# Reshaping a nanobody against a CdiI immunity protein

The target was the CdiI immunity protein domain-containing protein from Gimesia aquarii: MSDDHRDDDDGMEESDPFLFGLFEHLFDDDYPLSEEVIQFRKDFTVKQLGDYLAEYKHYDRYVGEEAIHKWIMDKYSWLPHQIKELSWGELDFILRDNEINEAVQFGHDKYKSD

Starting nanobody, numbered sequentially along its chain: QVQLQESGGGLVQPGGSLRLSCAASGLSIRNSLLSWYRQAPGKERELVATTYSGDSGTQYADSVKGRFTISRDNAKNTVSLQMNSLKPEDTAVYYCNLFRLDGLRSEDYWGQGTQVTVSS

Backbone model:
């Protein structure tokens, strides 16, 4: 997904009717956000999830987005090129998984108690 | 329960400086995306500065680059915006924003805002 999307949408994946979960708050109507801010928040969400997942799964060499890719490869036996072709909506759908929820809760609890 | 409280706004002459501060309670700012936004009357709220890690995770609006500096103090649970060489067009209400994964989804927290007025 690139910033050269046409003006018929705002560069977001709002056309995916199943976009929920991790990216839901990117579409807050009360405080409209620019496409640049939305992309920055998507990148941050992926990085933070990946960092939590890496700690939760004890990945030694995968953090951020790479940890998410590692998890997808391990769970679904997909090849890296298949993962790179996922839209944000497809990624959000794939990540609706109890283990992902557990990793997010683990990271949230670990850092909130400090 | 999470609260963000801005301070440091006020009236300043063009060319002057102000330092805004945002104190968070109910949540550690560690591992959060922290931002300053501003909104002038009749205009949309716009991003001023954002940070989530050292210098690689920090961005500024073009209109403030070289004049404003965002910084965080994890020990004090605060994020700050040092504003130098202020111009009348910097006049706005400035809002602190904290964004992070929180449970099953991303959460978005806003302060109530602090007024900055730059006038001769």

All structures and binding effects described here were computed, not measured.

## CDR1 and the target's Phe40–Phe44 patch

Round 1 made the CDR1 replacements L27Q, N31W and L33V, and ranked worse than the starting design. In that parent, Leu33 lay against the target's Phe40, Arg41 and Phe44, Asn31 made a backbone hydrogen bond to target Gln48, and Leu27 had no lasting contact. The variant could not be placed reliably, leaving the cause open.

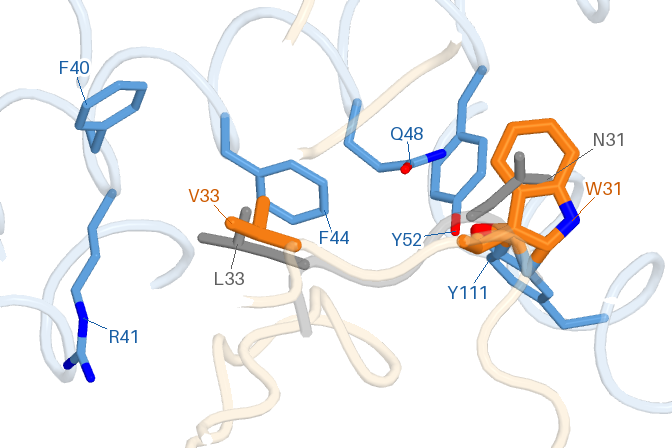
N31W and L33V near target Phe40, Phe44 and Gln48, with old side chains gray, new ones orange and target residues blue. These views use one predicted model apiece and draw its polar contacts as dashes; the text follows the consensus of the predictions, so the two can differ.

Round 2 combined L33F with R100M and R105T in CDR3, and scored below the parent. The binder's Arg100 had only grazed the target, but its Arg105 had formed a salt bridge with target Glu24, which threonine cannot do. The new binding geometry was too uncertain to test that explanation.

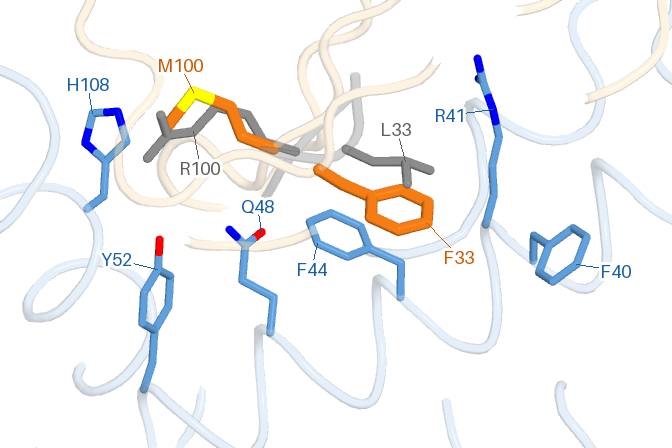
L33F and R100M with target Phe40, Phe44, Gln48 and His108.

In round 3, G26H and L33S in CDR1 plus L101I in CDR3 were predicted to weaken binding. Gly26 had stayed clear of the target, whereas the binder's Leu101 had nestled among target Thr45, Gln48, Leu49, Tyr52 and Val104. Two hydrophobic contact points changed together, and no dependable pose emerged.

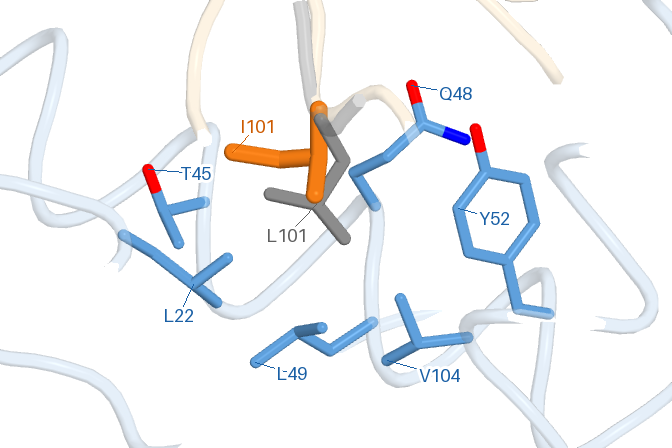
L101I among target Thr45, Gln48, Leu49, Tyr52 and Val104.

Round 4 tried L33F, L101I and S106R, and ranked far worse. Ser106, in CDR3, had hydrogen-bonded to the backbone of target Leu22. Arginine may have been too long or too polar there, though the complex was again too uncertain to say.

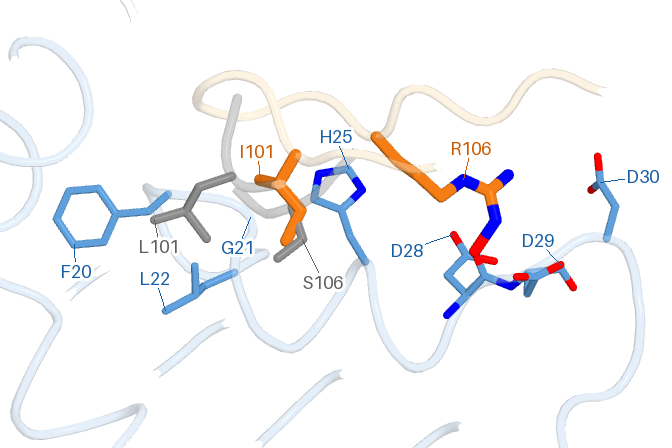
L101I and S106R, shown with target Leu22, His25 and Asp28.

## CDR2 and the loops beside it

Round 5 joined L33M to T50Y and Y52Q in CDR2, and scored level with the parent. The binder's Met33 and Gln52 both kept target Phe44 but lost their other partners, while Tyr50 met target Phe40 as threonine had. A new hydrogen bond from binder Ser106 to target Thr45 may have compensated.

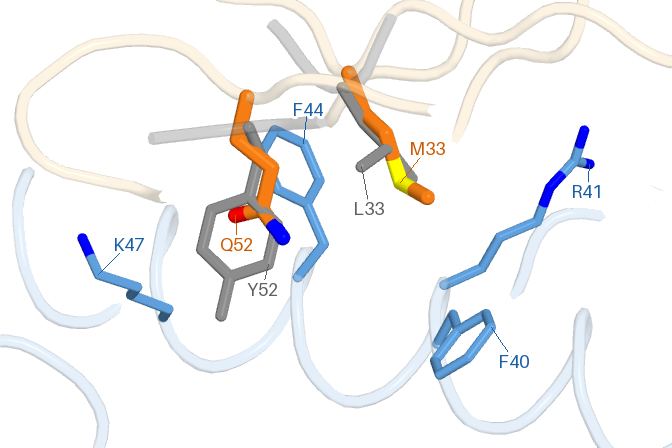
L33M and Y52Q beside target Phe40, Arg41, Phe44 and Lys47.

Round 6 introduced G57H in CDR2 with L101V and D108T in CDR3, and predicted binding was essentially unchanged. The binder's His57 skimmed target Phe40, as glycine had. Its shorter Val101 retained only target Thr45, and Thr108 gave up the salt bridge to target Arg41. The contacts do not explain why these losses cost so little.

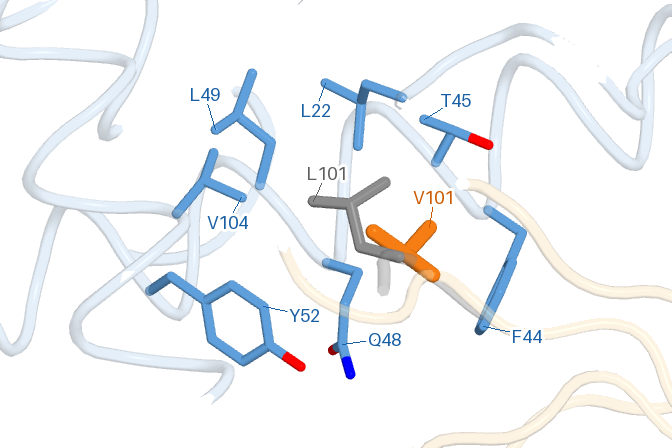
L101V near target Thr45, Gln48, Leu49 and Tyr52.

With S32Y in CDR1 and L104N and S106A in CDR3, round 7 ranked alongside the parent. Binder position 32 stayed at the fringe of target Phe44, and position 104 let go of target Asn101. Ala106 traded serine's hydrogen bond for contact with target His25, suggesting that the bond was dispensable.

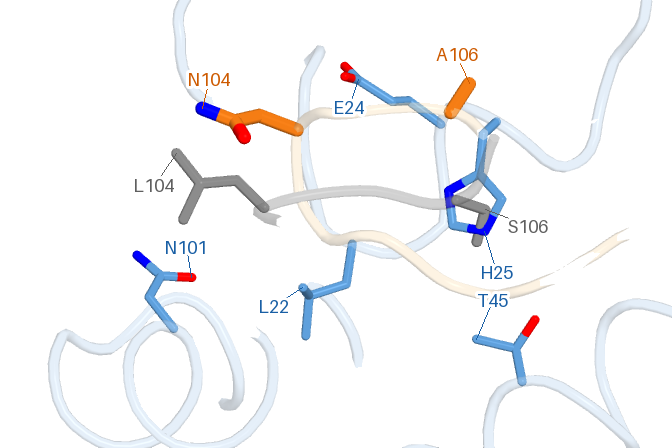
L104N and S106A with target Leu22, His25 and Asn101.

Round 8, carrying L27P, N31L and Y52Q, performed about as well as the parent in silico. The binder's Pro27 stayed off the interface, while Leu31 kept the backbone bond to target Gln48 and reached target His108 and Tyr111. Its Gln52 again lost target Lys47, so gains and losses may have cancelled.

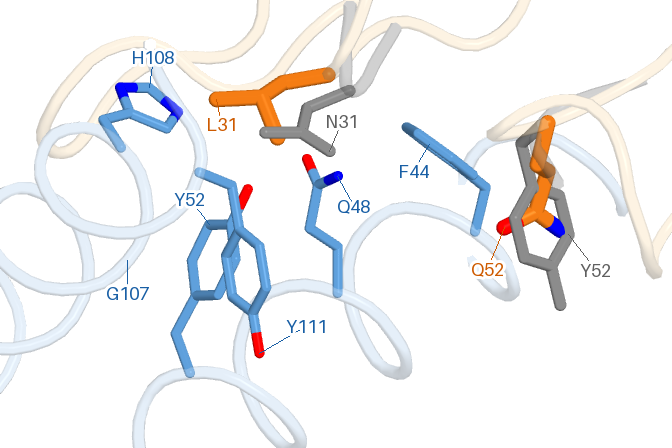
N31L and Y52Q near target Phe44, Gln48, His108 and Tyr111, with the old binder superposed on the new pose.

Round 9 brought together L33N, Q59F in CDR2 and F99M in CDR3, and scored neither above nor below the parent. The binder's Asn33 held only target Phe44, Phe59 took over glutamine's contact with target Phe40, and Met99 lost target Leu26. New hydrogen bonds to target Arg41 and Gln48 perhaps made up the difference. Position 33 evidently did not require leucine.

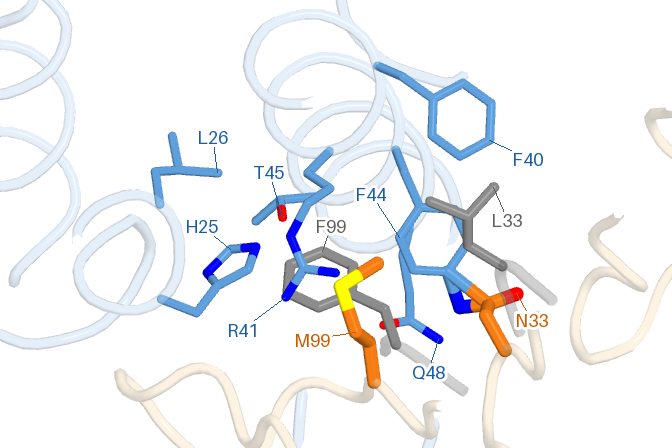
F99M and L33N against target Leu26, Phe40, Arg41 and Phe44.

## Around the target's Leu22, Phe40 and Tyr52

Round 10 paired T50W with S106L, ranked far better, and became the new parent. The binder's Trp50 offered target Phe40 a broad aromatic face in place of a small threonine. Leu106 exchanged serine's hydrogen bond for close contact with target Leu22, His25 and Thr45, and the backbone of binder Leu101 gained a bond to target Tyr52. Burying more nonpolar surface plausibly outweighed the lost salt bridge to target Glu24, although the credit cannot be divided between the replacements.

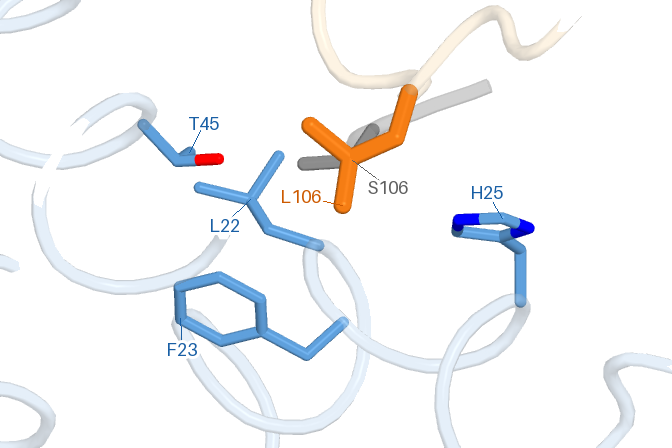
S106L beside target Leu22, Phe23, His25 and Thr45.

In round 11, N31Y, W50T and L106V scored far below this parent. The binder's Tyr31 still touched target Tyr111 but lacked the hydrogen bond that Asn31 now made to target Tyr52. Thr50 restored the small side chain at target Phe40, and Val106 scarcely reached target Leu22. Reduced nonpolar bulk is a likely cause, though the lost bond may also have mattered.

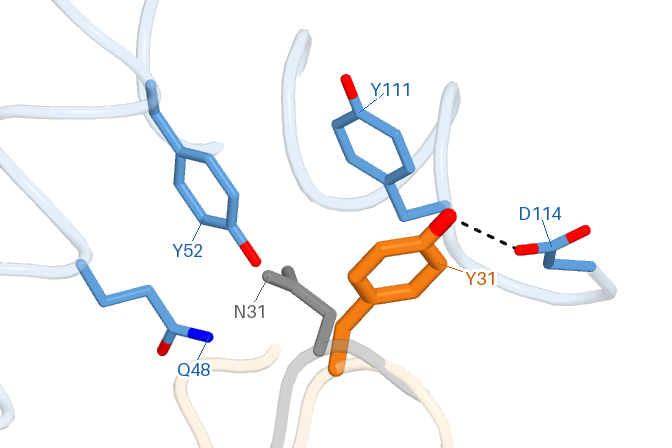
N31Y near target Gln48, Tyr52 and Tyr111.

Round 12 tested N31V, R105M and D108W, which together were predicted to impair binding. The binder's Val31 lost the bonds to target Gln48 and Tyr52, and Met105 left a position that was already marginal. Trp108 lay against target His25 and Asp28, removing a like-charge clash with target Asp29 but also the salt bridge to Arg41. Since round 6 tolerated losing that bridge, it was probably not the whole explanation.

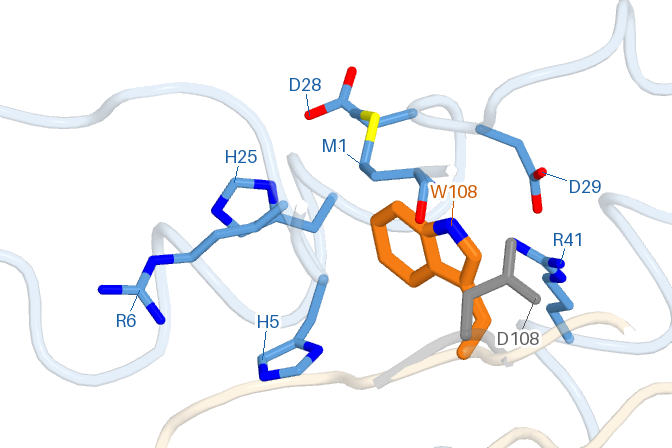
D108W near target His25, Asp28, Asp29 and Arg41, with the old binder superposed on the new pose.

Round 13 made Y52L and, in CDR3, G103T, and ranked far worse. The binder's Tyr52 had rested on target Phe44 and Lys47, while Gly103 had brushed target Val104 and His108. No trustworthy pose was found. Glutamine had been tolerated at binder position 52 earlier, so a β-branched threonine straining CDR3 is one possibility.

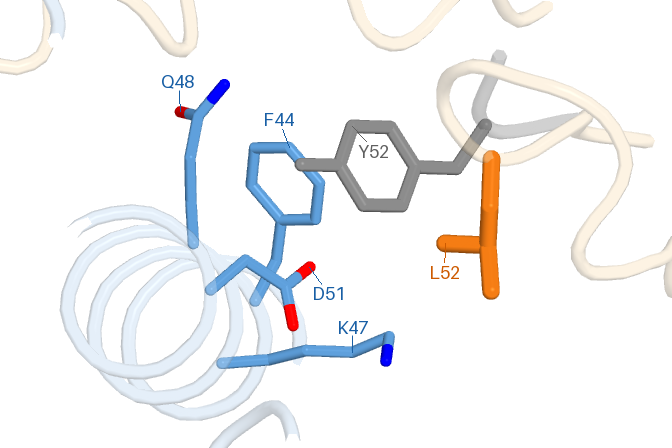
Y52L by target Phe44, Lys47 and Asp51, with the variant superposed on the parent's pose.

## CDR3 along the target's C-terminal helix

Round 14 combined G57D with D102Y and L104Y in CDR3, outperformed the parent in silico, and was carried forward. The binder's Asp57 formed a salt bridge with target Lys47 where glycine had contributed no contact. Tyr102 gave up aspartate's hydrogen bond to target His108 but spread across His108, Tyr111 and Lys112, bonding to the Lys112 backbone. Tyr104 kept leucine's contacts, reached target Met12 and bonded to the backbone of target Asn101. Tyrosine's mix of ring and hydroxyl seems suited to this partly polar surface, though no replacement was tested alone.

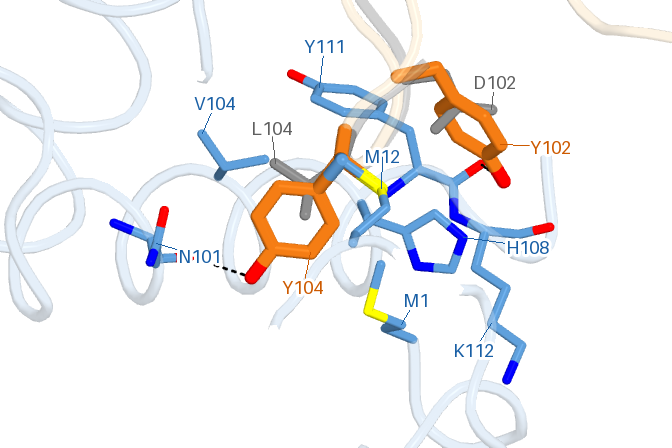
L104Y and D102Y with target Met12, Asn101, Val104, His108, Tyr111 and Lys112.

G103N and L106Q made up round 15 and were predicted to weaken binding greatly. The binder's Asn103 stayed peripheral, much like glycine. Gln106 hydrogen-bonded to target Leu22, His25 and Thr45 but lost leucine's contacts with target Phe23 and Leu26, and the binder's backbone bond to target Tyr52 disappeared. The new bonds probably did not repay the cost of burying a polar amide in a greasy site.

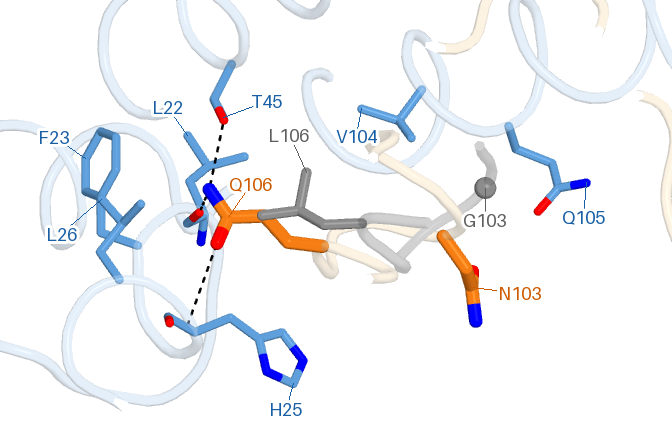
L106Q and G103N with target Leu22, Phe23, His25, Leu26, Thr45 and Val104.

Round 16 put S53G in CDR2 together with L101F and G103N, and underperformed the parent in silico. The binder's Phe101 kept leucine's contacts with target Gln48, Leu49 and Tyr52 and added Phe18, Leu22, Thr45 and Val104, while Asn103 settled against target His108. Neither serine nor glycine at position 53 engaged the target, yet the nearby salt bridge from binder Asp57 to target Lys47 vanished. Glycine may have loosened CDR2.

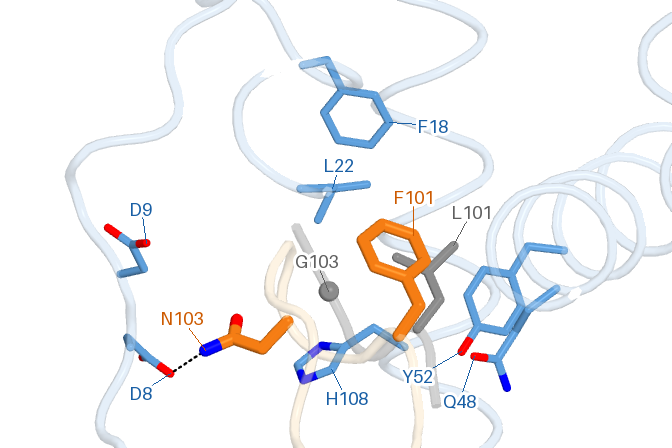
L101F and G103N near target Phe18, Leu22, Gln48, Tyr52 and His108.

Round 17 used S32A with L101F and G103N, scored above the parent, and was kept. The binder's Phe101 and Asn103 made the same contacts as in round 16, but the Lys47 salt bridge survived and binder Tyr102 gained a bond to the backbone of target His108. Ala32, like the serine before it, stayed off the target. The contrast suggests that S53G had masked a better-filled pocket, although an indirect benefit from S32A cannot be excluded. It also points to L106Q as the likelier problem in round 15.

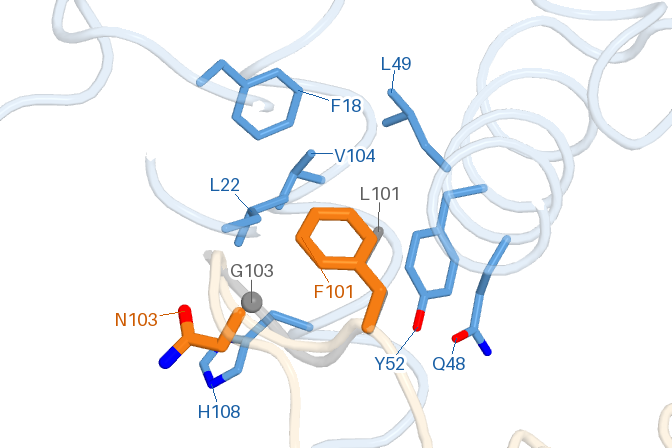
L101F and G103N among target Phe18, Leu22, Leu49, Tyr52, Val104 and His108.

## What this target asks of a binder

The round 17 design was the best overall. It ranked far better than the start, had a confidently modelled interface, and carried S32A, T50W, G57D, L101F, D102Y, G103N, L104Y and S106L.

Its sequence: QVQLQESGGGLVQPGGSLRLSCAASGLSIRNALLSWYRQAPGKERELVAWTYSGDSDTQYADSVKGRFTISRDNAKNTVSLQMNSLKPEDTAVYYCNLFRFYNYRLEDYWGQGTQVTVSS

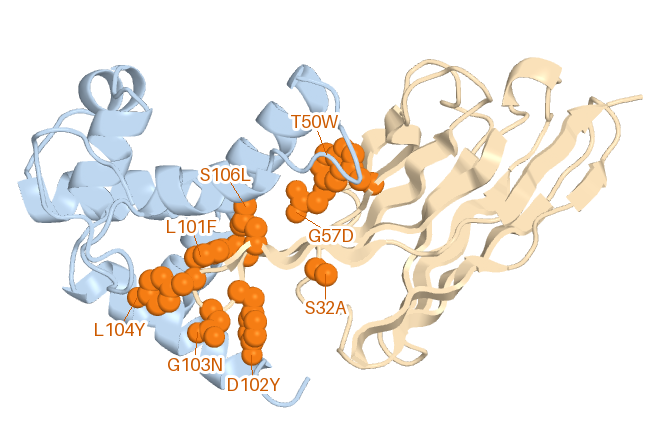
The final complex, with the target pale blue, the binder pale orange and side chains that differ from the start as orange spheres.

The predictions favor a hydrophobic core built mainly from CDR3. On the binder, that means phenylalanine at 101 in the pocket lined by target Phe18, Leu22, Leu49 and Tyr52, and leucine at 106 against target Leu22, Leu26 and Thr45. Tryptophan at 50 covers target Phe40, with the binder's original Leu33, Tyr52 and Phe99 surrounding target Phe44.

Around that core, they favor side chains that can make polar bonds: binder tyrosines at 102 and 104 along the target's Asn101–Lys112 stretch, Asp57 opposite target Lys47, and Asn31 near target Gln48. Binder Asn97 and Asp108 remained paired with target Arg41. Because replacements came in groups, these preferences are best supported as combinations.

The predictions argue against valine or glutamine in place of binder Leu106, and counsel caution with glycine at 53, Y52L combined with G103T, and replacing Asn31 once it bonds to target Tyr52. Extra hydrogen bonds alone were a poor guide, especially when they came at the expense of nonpolar fit.